The target is thiosulfate sulfurtransferase GlpE from an unclassified member of the Bacteroidota, and the binder is a 63-residue minibinder.

Target sequence: MIKHLVSVLLILLTIHSASMSQESVPVAKNVNAAEFAKLIASKAGIILDVRTAPEVKKGAIANSVNIDFFADDFAAQISKLDKNKPVYVYCASGGRSGEAMEMMSKLGFKTIYNLEGGYSAWLKMHPAK

Starting binder sequence: MNIYEDEDYEEFKKIFDKVFKNTPLPKPSKAMERFMYEKLKPLKLSPSELEEKLKERAKSYYR

This is the structural model for those sequences.
Amino acid sequence: MIKHLVSVLLILLTIHSASMSQESVPVAKNVNAAEFAKLIASKAGIILDVRTAPEVKKGAIANSVNIDFFADDFAAQISKLDKNKPVYVYCASGGRSGEAMEMMSKLGFKTIYNLEGGYSAWLKMHPAK
Amino acid sequence: MNIYEDEDYEEFKKIFDKVFKNTPLPKPSKAMERFMYEKLKPLKLSPSELEEKLKERAKSYYR
């Protein structure tokens, strides 16, 4: 009777440990253009363009939402996004969007992917017509 | 809790303003400026090290 109790307790401890170690951890990582394209194909989250309006007018990833990194209220606009949905963030070359990813992580966003090389890298894979 | 003005933040702001004034870009928002300060403060950078790091960040924003 005592031996079975100890065995059940050990099994419960290993289950709790594995569960805790496998618990969802916030993701903030750089991905290349091929990985970014695969991720956004799921349509499960928000494609976030943090470039300026003139840059967006020259071309943008389809279905992206634009929030200008330099807007005075950038953090306020970002804070209105659903923090439980994945964010696929990009800018022209990855610098602004990398900074935005770090800020979103601090704001409690669960999953953020930054497009390494930005829209420039995207265009190399998806050249304009 | 800090009962005095944050003199380290005021020094950061001077260097931040200097760096972005010398770029073709607008200055990042006040919230972004504060975020960058809080992120970099634990590194205990000298003023010259901070200026260099901020210059690298600024260059990454338009390349």

Every structure and outcome here is computed: a structure prediction model's view of the interface, not an assay, decides how each variant fares. Each variant is built on the incumbent, the best design so far, and replaces it only if predicted to be better.

The first variant carries A31L + F35G + M36S, all on the binder's second helix. In the starting design, A31 only grazes the target's A75 and M103, F35 lies against the target's E102, M103 and K106, and M36 rests on the target's E99. I'd call A31L + F35G + M36S a heavy loser for binding the target, going by the prediction. The model finds no placement it trusts, so there are no new contacts to read. A likely reason is that glycine and serine give up most of the greasy bulk of F35 and M36.

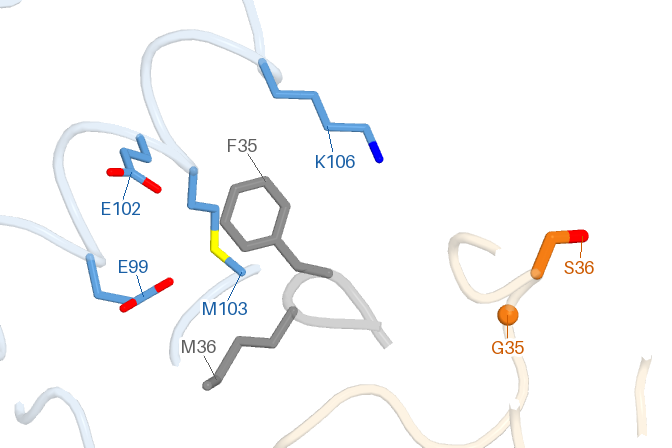
F35G and M36S near the target's E99, E102, M103 and K106 (blue), with old side chains gray, new ones orange, and the variant laid onto the earlier design's pose. Dashes in these pictures mark polar contacts in a single prediction; the text goes by what most predictions agree on, which may be fewer bonds.

Next comes P26H + A31R. P26 sits in the loop before helix 2 and touches the target's F70; A31 is the same lightly grazing residue as before. After P26H + A31R, the binder is predicted to hold on to the target more loosely than the incumbent does. H26 makes no lasting contact, while R31 reaches the target's F69, F70, D72 and F74, and its side chain hydrogen-bonds to the backbone of F69 and A71. The whole pose differs, perhaps because a long, charged arginine cannot simply take alanine's place. More contacts at one residue do not guarantee a better interface.

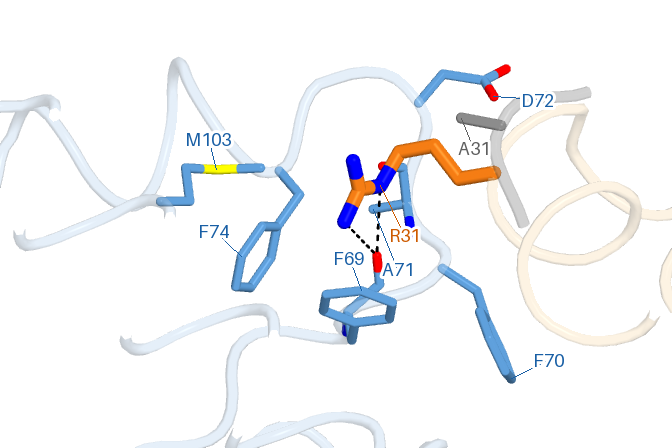
A31R beside the target's F69, F70, A71, D72, F74 and M103, with the old binder laid onto the new pose.

The next variant is L25E + P26G + F35Y. The binder's L25 and P26 are loop residues that touch the target's F70, and F35 covers E102, M103 and K106. L25E + P26G + F35Y makes predicted binding much weaker. Again the pose is too uncertain to give new contacts. Glutamate may be a poor choice beside the aromatic F70, but the three changes arrive together, so none can be blamed alone.

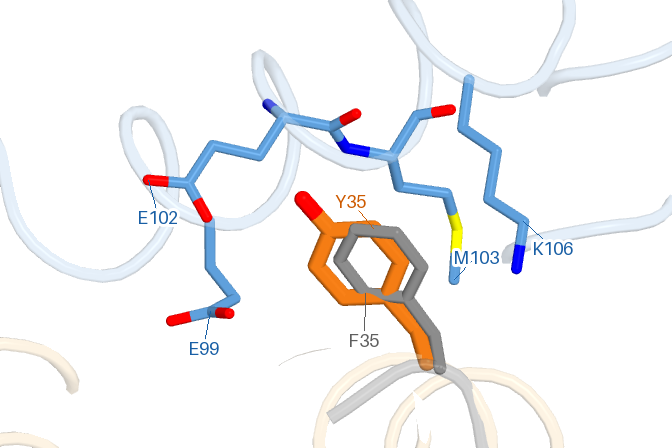
F35Y near the target's E99, E102, M103 and K106, with the variant laid onto the earlier design's pose.

P26G returns in P26G + Y61F. Y61, on the binder's third helix, lies against the target's F69, F70, G95, R96 and E99, with a backbone hydrogen bond to R96 and another hydrogen bond to E99. Following P26G + Y61F, this binder is predicted to bind the target more strongly. F61 keeps all of this except the hydrogen bond to E99. G26 merely brushes F70, and the binder's Y62 now touches F70 too. Phenylalanine may suit the greasy F69 and F70 better than the more polar tyrosine, though the pair is not separated. Both changes carry forward.

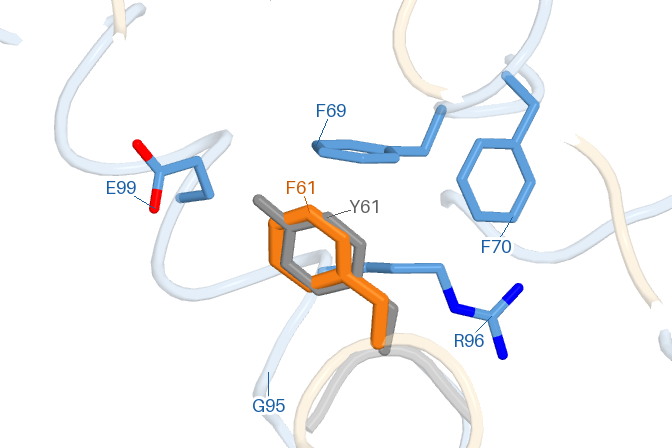
Y61F against the target's F69, F70, G95, R96 and E99.

On the new incumbent comes M36L + P42A. M36 rests on the target's E99; P42, further along helix 2, has no lasting contact. Against the target, the M36L + P42A variant is expected to perform worse than the incumbent. L36 still rests on E99 and A42 still touches nothing, so the contacts do not explain the drop.

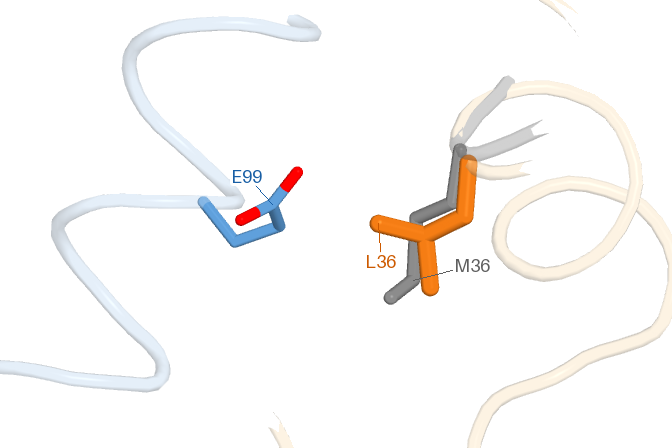
M36L beside the target's E99.

F35L + M36F changes two helix 2 residues, the first lying on the target's E102, M103 and K106 and the second on E99. With F35L + M36F, the binder likely ranks far below the incumbent. L35 keeps M103 and K106 but loses E102. F36 stays on E99, where the binder's R57 now packs as well. One plausible reason is that leucine lacks the broad ring of phenylalanine.

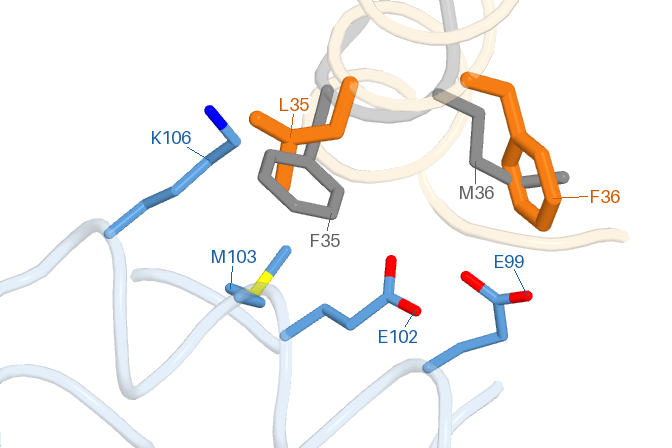
F35L and M36F near the target's E99, E102, M103 and K106.

In L25Y + A31H, the loop residue L25 starts out touching the target's T52 and F70, while A31 grazes A75 and M103. I'd call L25Y + A31H a heavy loser for binding the target, as modelled. No reliable new contacts emerge. Both new side chains are bulkier than the old ones and may not fit.

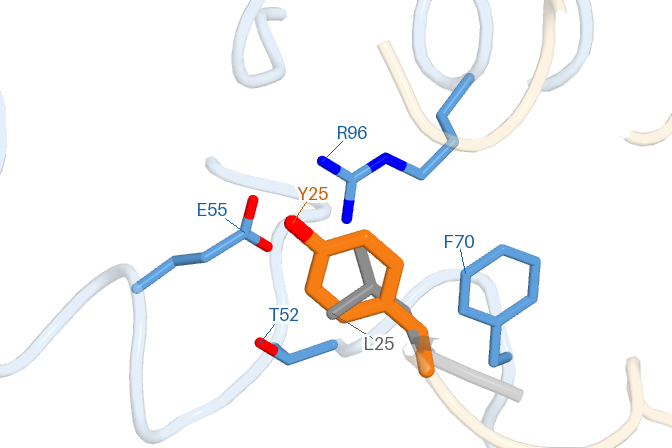
L25Y near the target's T52, E55, F70 and R96.

D6E + K27Q + M36I spans three regions of the binder. D6, on helix 1, has no lasting contact; K27, in the loop, brushes the target's F70; M36 rests on E99. After D6E + K27Q + M36I, the binder is predicted to hold on to the target more loosely than the incumbent does. Q27 and I36 keep the old contacts, E6 still makes none, and the binder's P28 loses F69. None of this firmly explains the result.

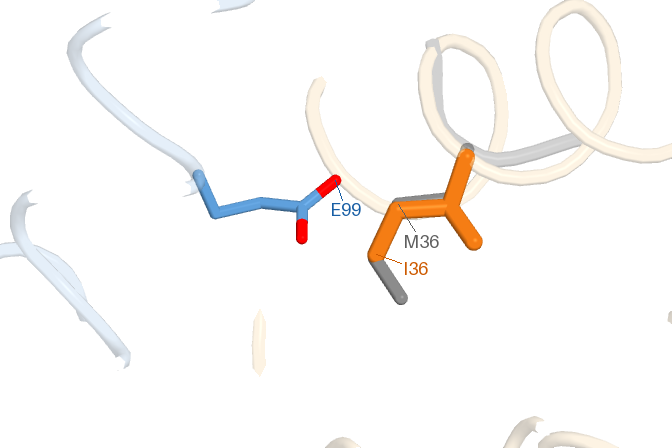
M36I beside the target's E99.

F35N + F61H alters two aromatic anchors: F35 on the target's E102, M103 and K106, and F61 on F69, F70, G95, R96 and E99. F35N + F61H makes predicted binding much weaker. The model offers no dependable pose. Both replacements are more polar than phenylalanine, which probably suits these partly greasy surfaces less well.

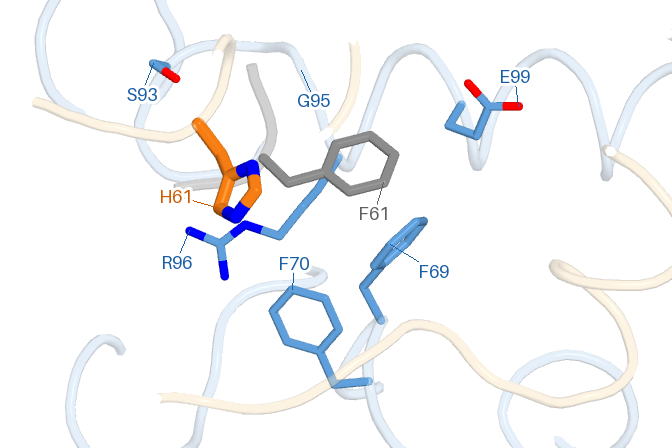
F61H near the target's F69, F70, S93, G95, R96 and E99, with the variant laid onto the earlier design's pose.

N2V + E7K + R57K combines two helix 1 residues that lack lasting contacts with R57, on helix 3, which forms a salt bridge with the target's E99. Following N2V + E7K + R57K, this binder is predicted to bind the target about as strongly as before. K57 keeps the salt bridge and also packs against E99, while V2 and K7 stay out of contact. Lysine's positive charge probably does much the same job as arginine's. The incumbent stays.

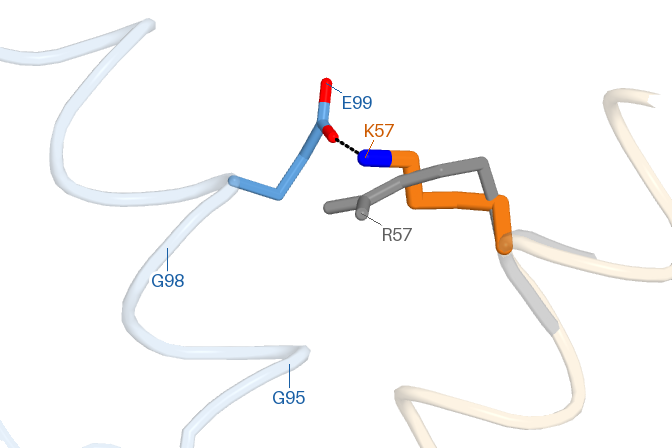
R57K near the target's G95, G98 and E99.

F35H + Y62I pairs F35, on the target's E102, M103 and K106, with helix 3's Y62, on F70. Against the target, the F35H + Y62I variant is expected to perform worse than the incumbent. H35 loses K106 and I62 loses F70, although the binder's R63 gains a backbone-to-backbone hydrogen bond with S93. The lost contacts probably outweigh that gain, but the two changes cannot be told apart.

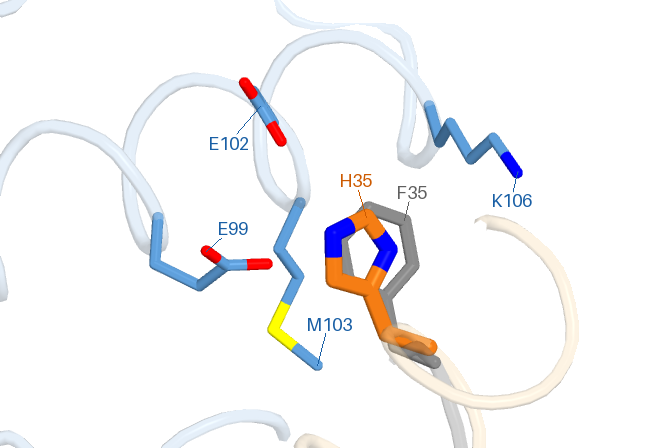
F35H near the target's E99, E102, M103 and K106.

S29T + A31P + F61H touches three contact residues: S29, a loop residue on the target's D72; A31, grazing A75 and M103; and F61, on the patch running from F69 to E99. With S29T + A31P + F61H, the binder likely ranks far below the incumbent. No trustworthy contacts can be listed. Proline tends to disturb a helix, which may contribute here.

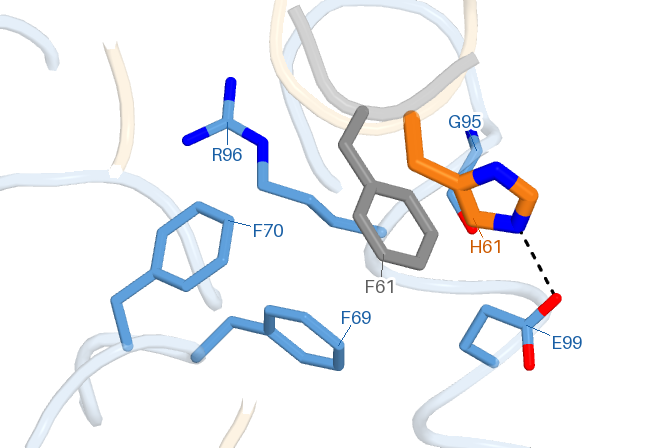
F61H near the target's F69, F70, G95, R96 and E99.

In F35L + P47S + R57K, F35 covers the target's E102, M103 and K106, R57 pairs with E99, and P47, on helix 3, has no lasting contact. I'd call F35L + P47S + R57K a loser for binding the target, by the model's estimate. L35 again loses E102, and the binder's M36 loses E99, while K57 keeps its salt bridge. Since R57K also sits in a variant predicted to hold level, F35L is the likelier suspect, though not a proven one.

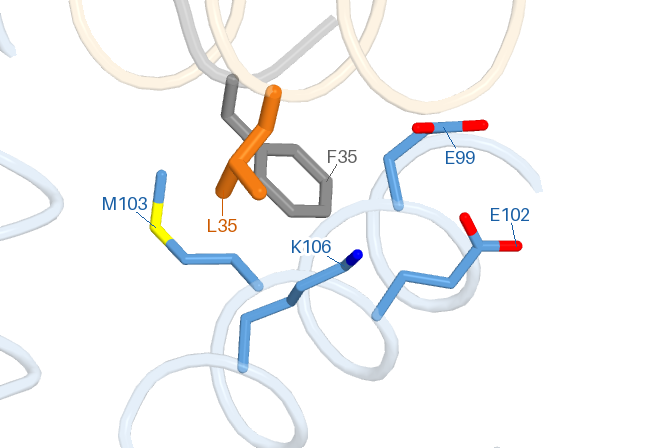
F35L near the target's E99, E102, M103 and K106.

P28A + F61V trims two residues that meet at the target's F69 and F70: P28 from the loop and F61 from helix 3. After P28A + F61V, the binder is predicted to hold on to the target far more loosely than the incumbent does. The new pose is not dependable. Both side chains shrink, and valine has no ring, so greasy cover is probably lost.

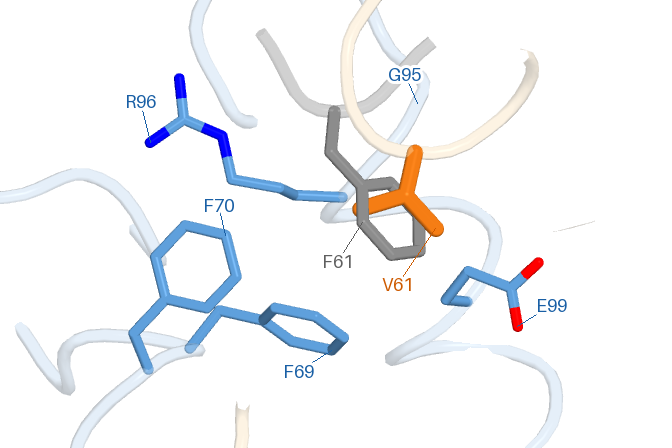
F61V near the target's F69, F70, G95, R96 and E99.

K39N + Y62K changes K39, a helix 2 residue in salt bridges with the target's E99 and E102, and Y62, which touches F70. K39N + Y62K makes predicted binding much weaker. No clear new contacts appear. Asparagine has no charge to pair with the two glutamates, a likely part of the loss.

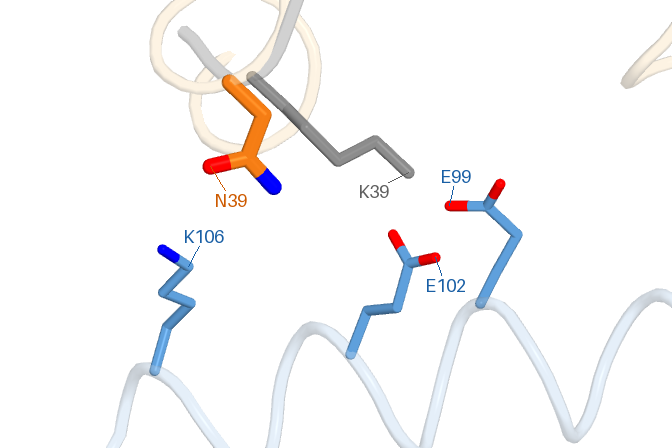
K39N near the target's E99, E102 and K106.

G26R + K27T + M36R alters two loop residues that brush the target's F70 and the helix 2 residue resting on E99. Following G26R + K27T + M36R, this binder is predicted to bind the target much more weakly. The model cannot settle the pose. An arginine at 36 might be expected to pair with E99, yet any such attraction is evidently not enough here.

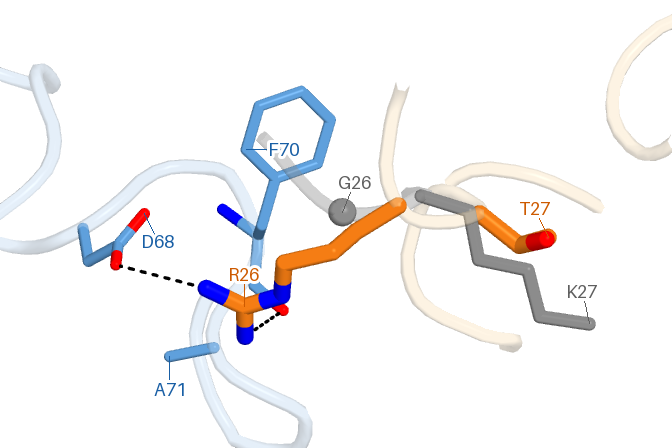
G26R and K27T near the target's D68, F70 and A71.

Y4E + T23G + K27Q takes in Y4, on helix 1, and T23, in the loop, both without lasting contacts, plus K27, which brushes the target's F70. Against the target, the Y4E + T23G + K27Q variant is expected to perform better than the incumbent. Q27 brushes F70 just as K27 did, E4 and G23 stay out of contact, and the binder's P28 no longer reaches F69. The contacts do not explain the gain. All three changes carry forward.

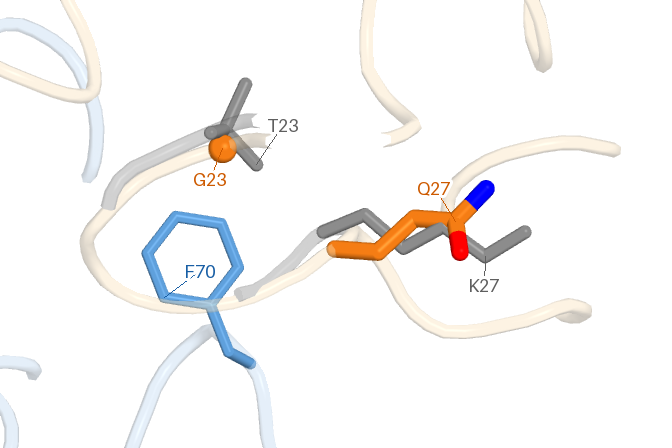
K27Q and T23G near the target's F70.

P28E + F35S changes P28, now touching only the target's F70, and F35, still on E102, M103 and K106. With P28E + F35S, the binder likely ranks far below the incumbent. No reliable contacts replace the old ones. A charge beside F70 and a small polar serine in place of a ring are both plausible causes.

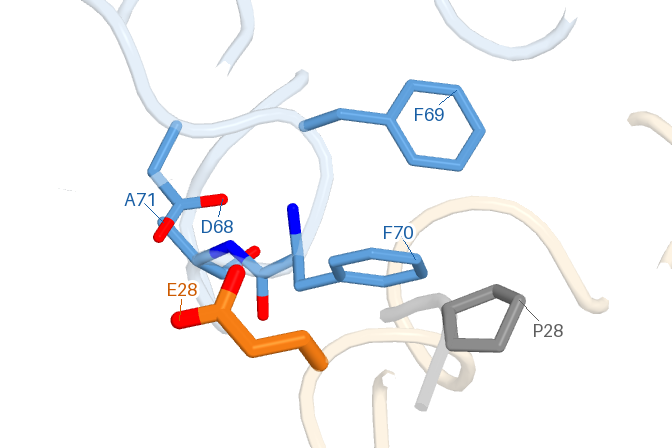
P28E near the target's D68, F69, F70 and A71, with the variant laid onto the earlier design's pose.

M32Q + R57K + R63H involves M32, a helix 2 residue lying on the target's F69, F74, E99 and M103; R57, paired with E99; and R63, near the binder's end, brushing A92 and S93. I'd call M32Q + R57K + R63H a heavy loser for binding the target, again as predicted. Q32 hydrogen-bonds through its side chain to F69's backbone but loses F74 and E99. K57 keeps its salt bridge, and H63 brushes only S93. Polar glutamine is probably a poor stand-in for greasy methionine.

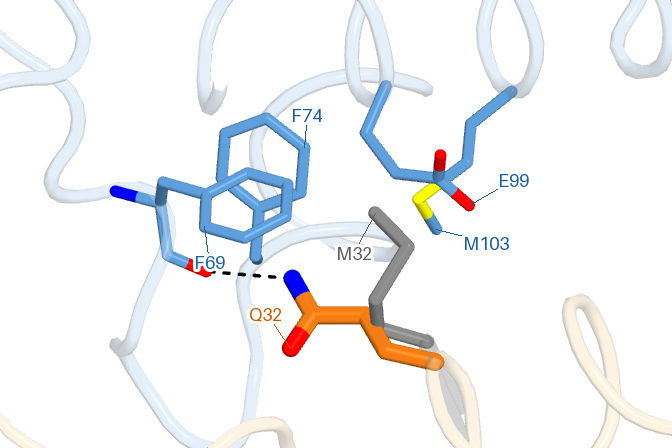
M32Q near the target's F69, F74, E99 and M103.

The best design overall is therefore the start plus P26G, Y61F, Y4E, T23G and K27Q, and it is predicted to bind far better than the start.

Final binder sequence: MNIEEDEDYEEFKKIFDKVFKNGPLGQPSKAMERFMYEKLKPLKLSPSELEEKLKERAKSFYR

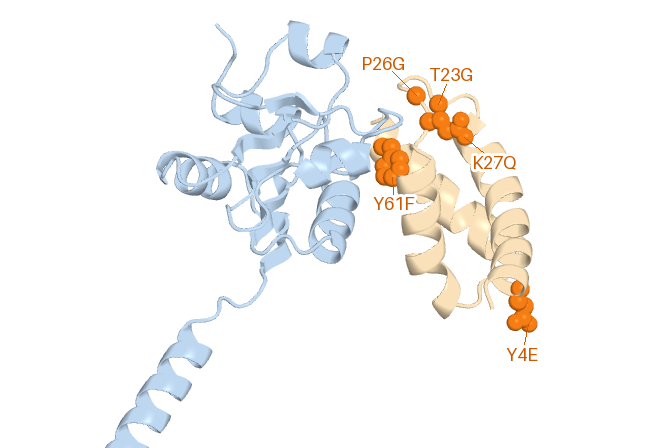
The whole final complex, with the target pale blue, the binder pale orange, and the side chains that differ from the start as orange spheres.

What does this target want from a binder? The predictions favor greasy side chains at its F69, F70, F74 and M103, framed by positive charge facing E99 and E102. On the binder, keep phenylalanine at 35: glycine, tyrosine, leucine, asparagine, histidine and serine all sit in losing variants. Phenylalanine also looks best at 61, where histidine and valine fare badly. Keep methionine at 32 and 36, though 32 is tested only once, and the contacts do not explain why 36 is so particular.

Near F70, leucine at 25, proline at 28 and tyrosine at 62 are the safer choices, and added charge there is best avoided. Position 26 accepts glycine in the better design, while histidine and arginine appear only in losing ones. Keep 31 as a small alanine. For charge, hold lysine at 39; at 57, arginine or lysine seems to serve. Nearly all these changes came in groups, so treat each lesson as a strong hint rather than an isolated effect.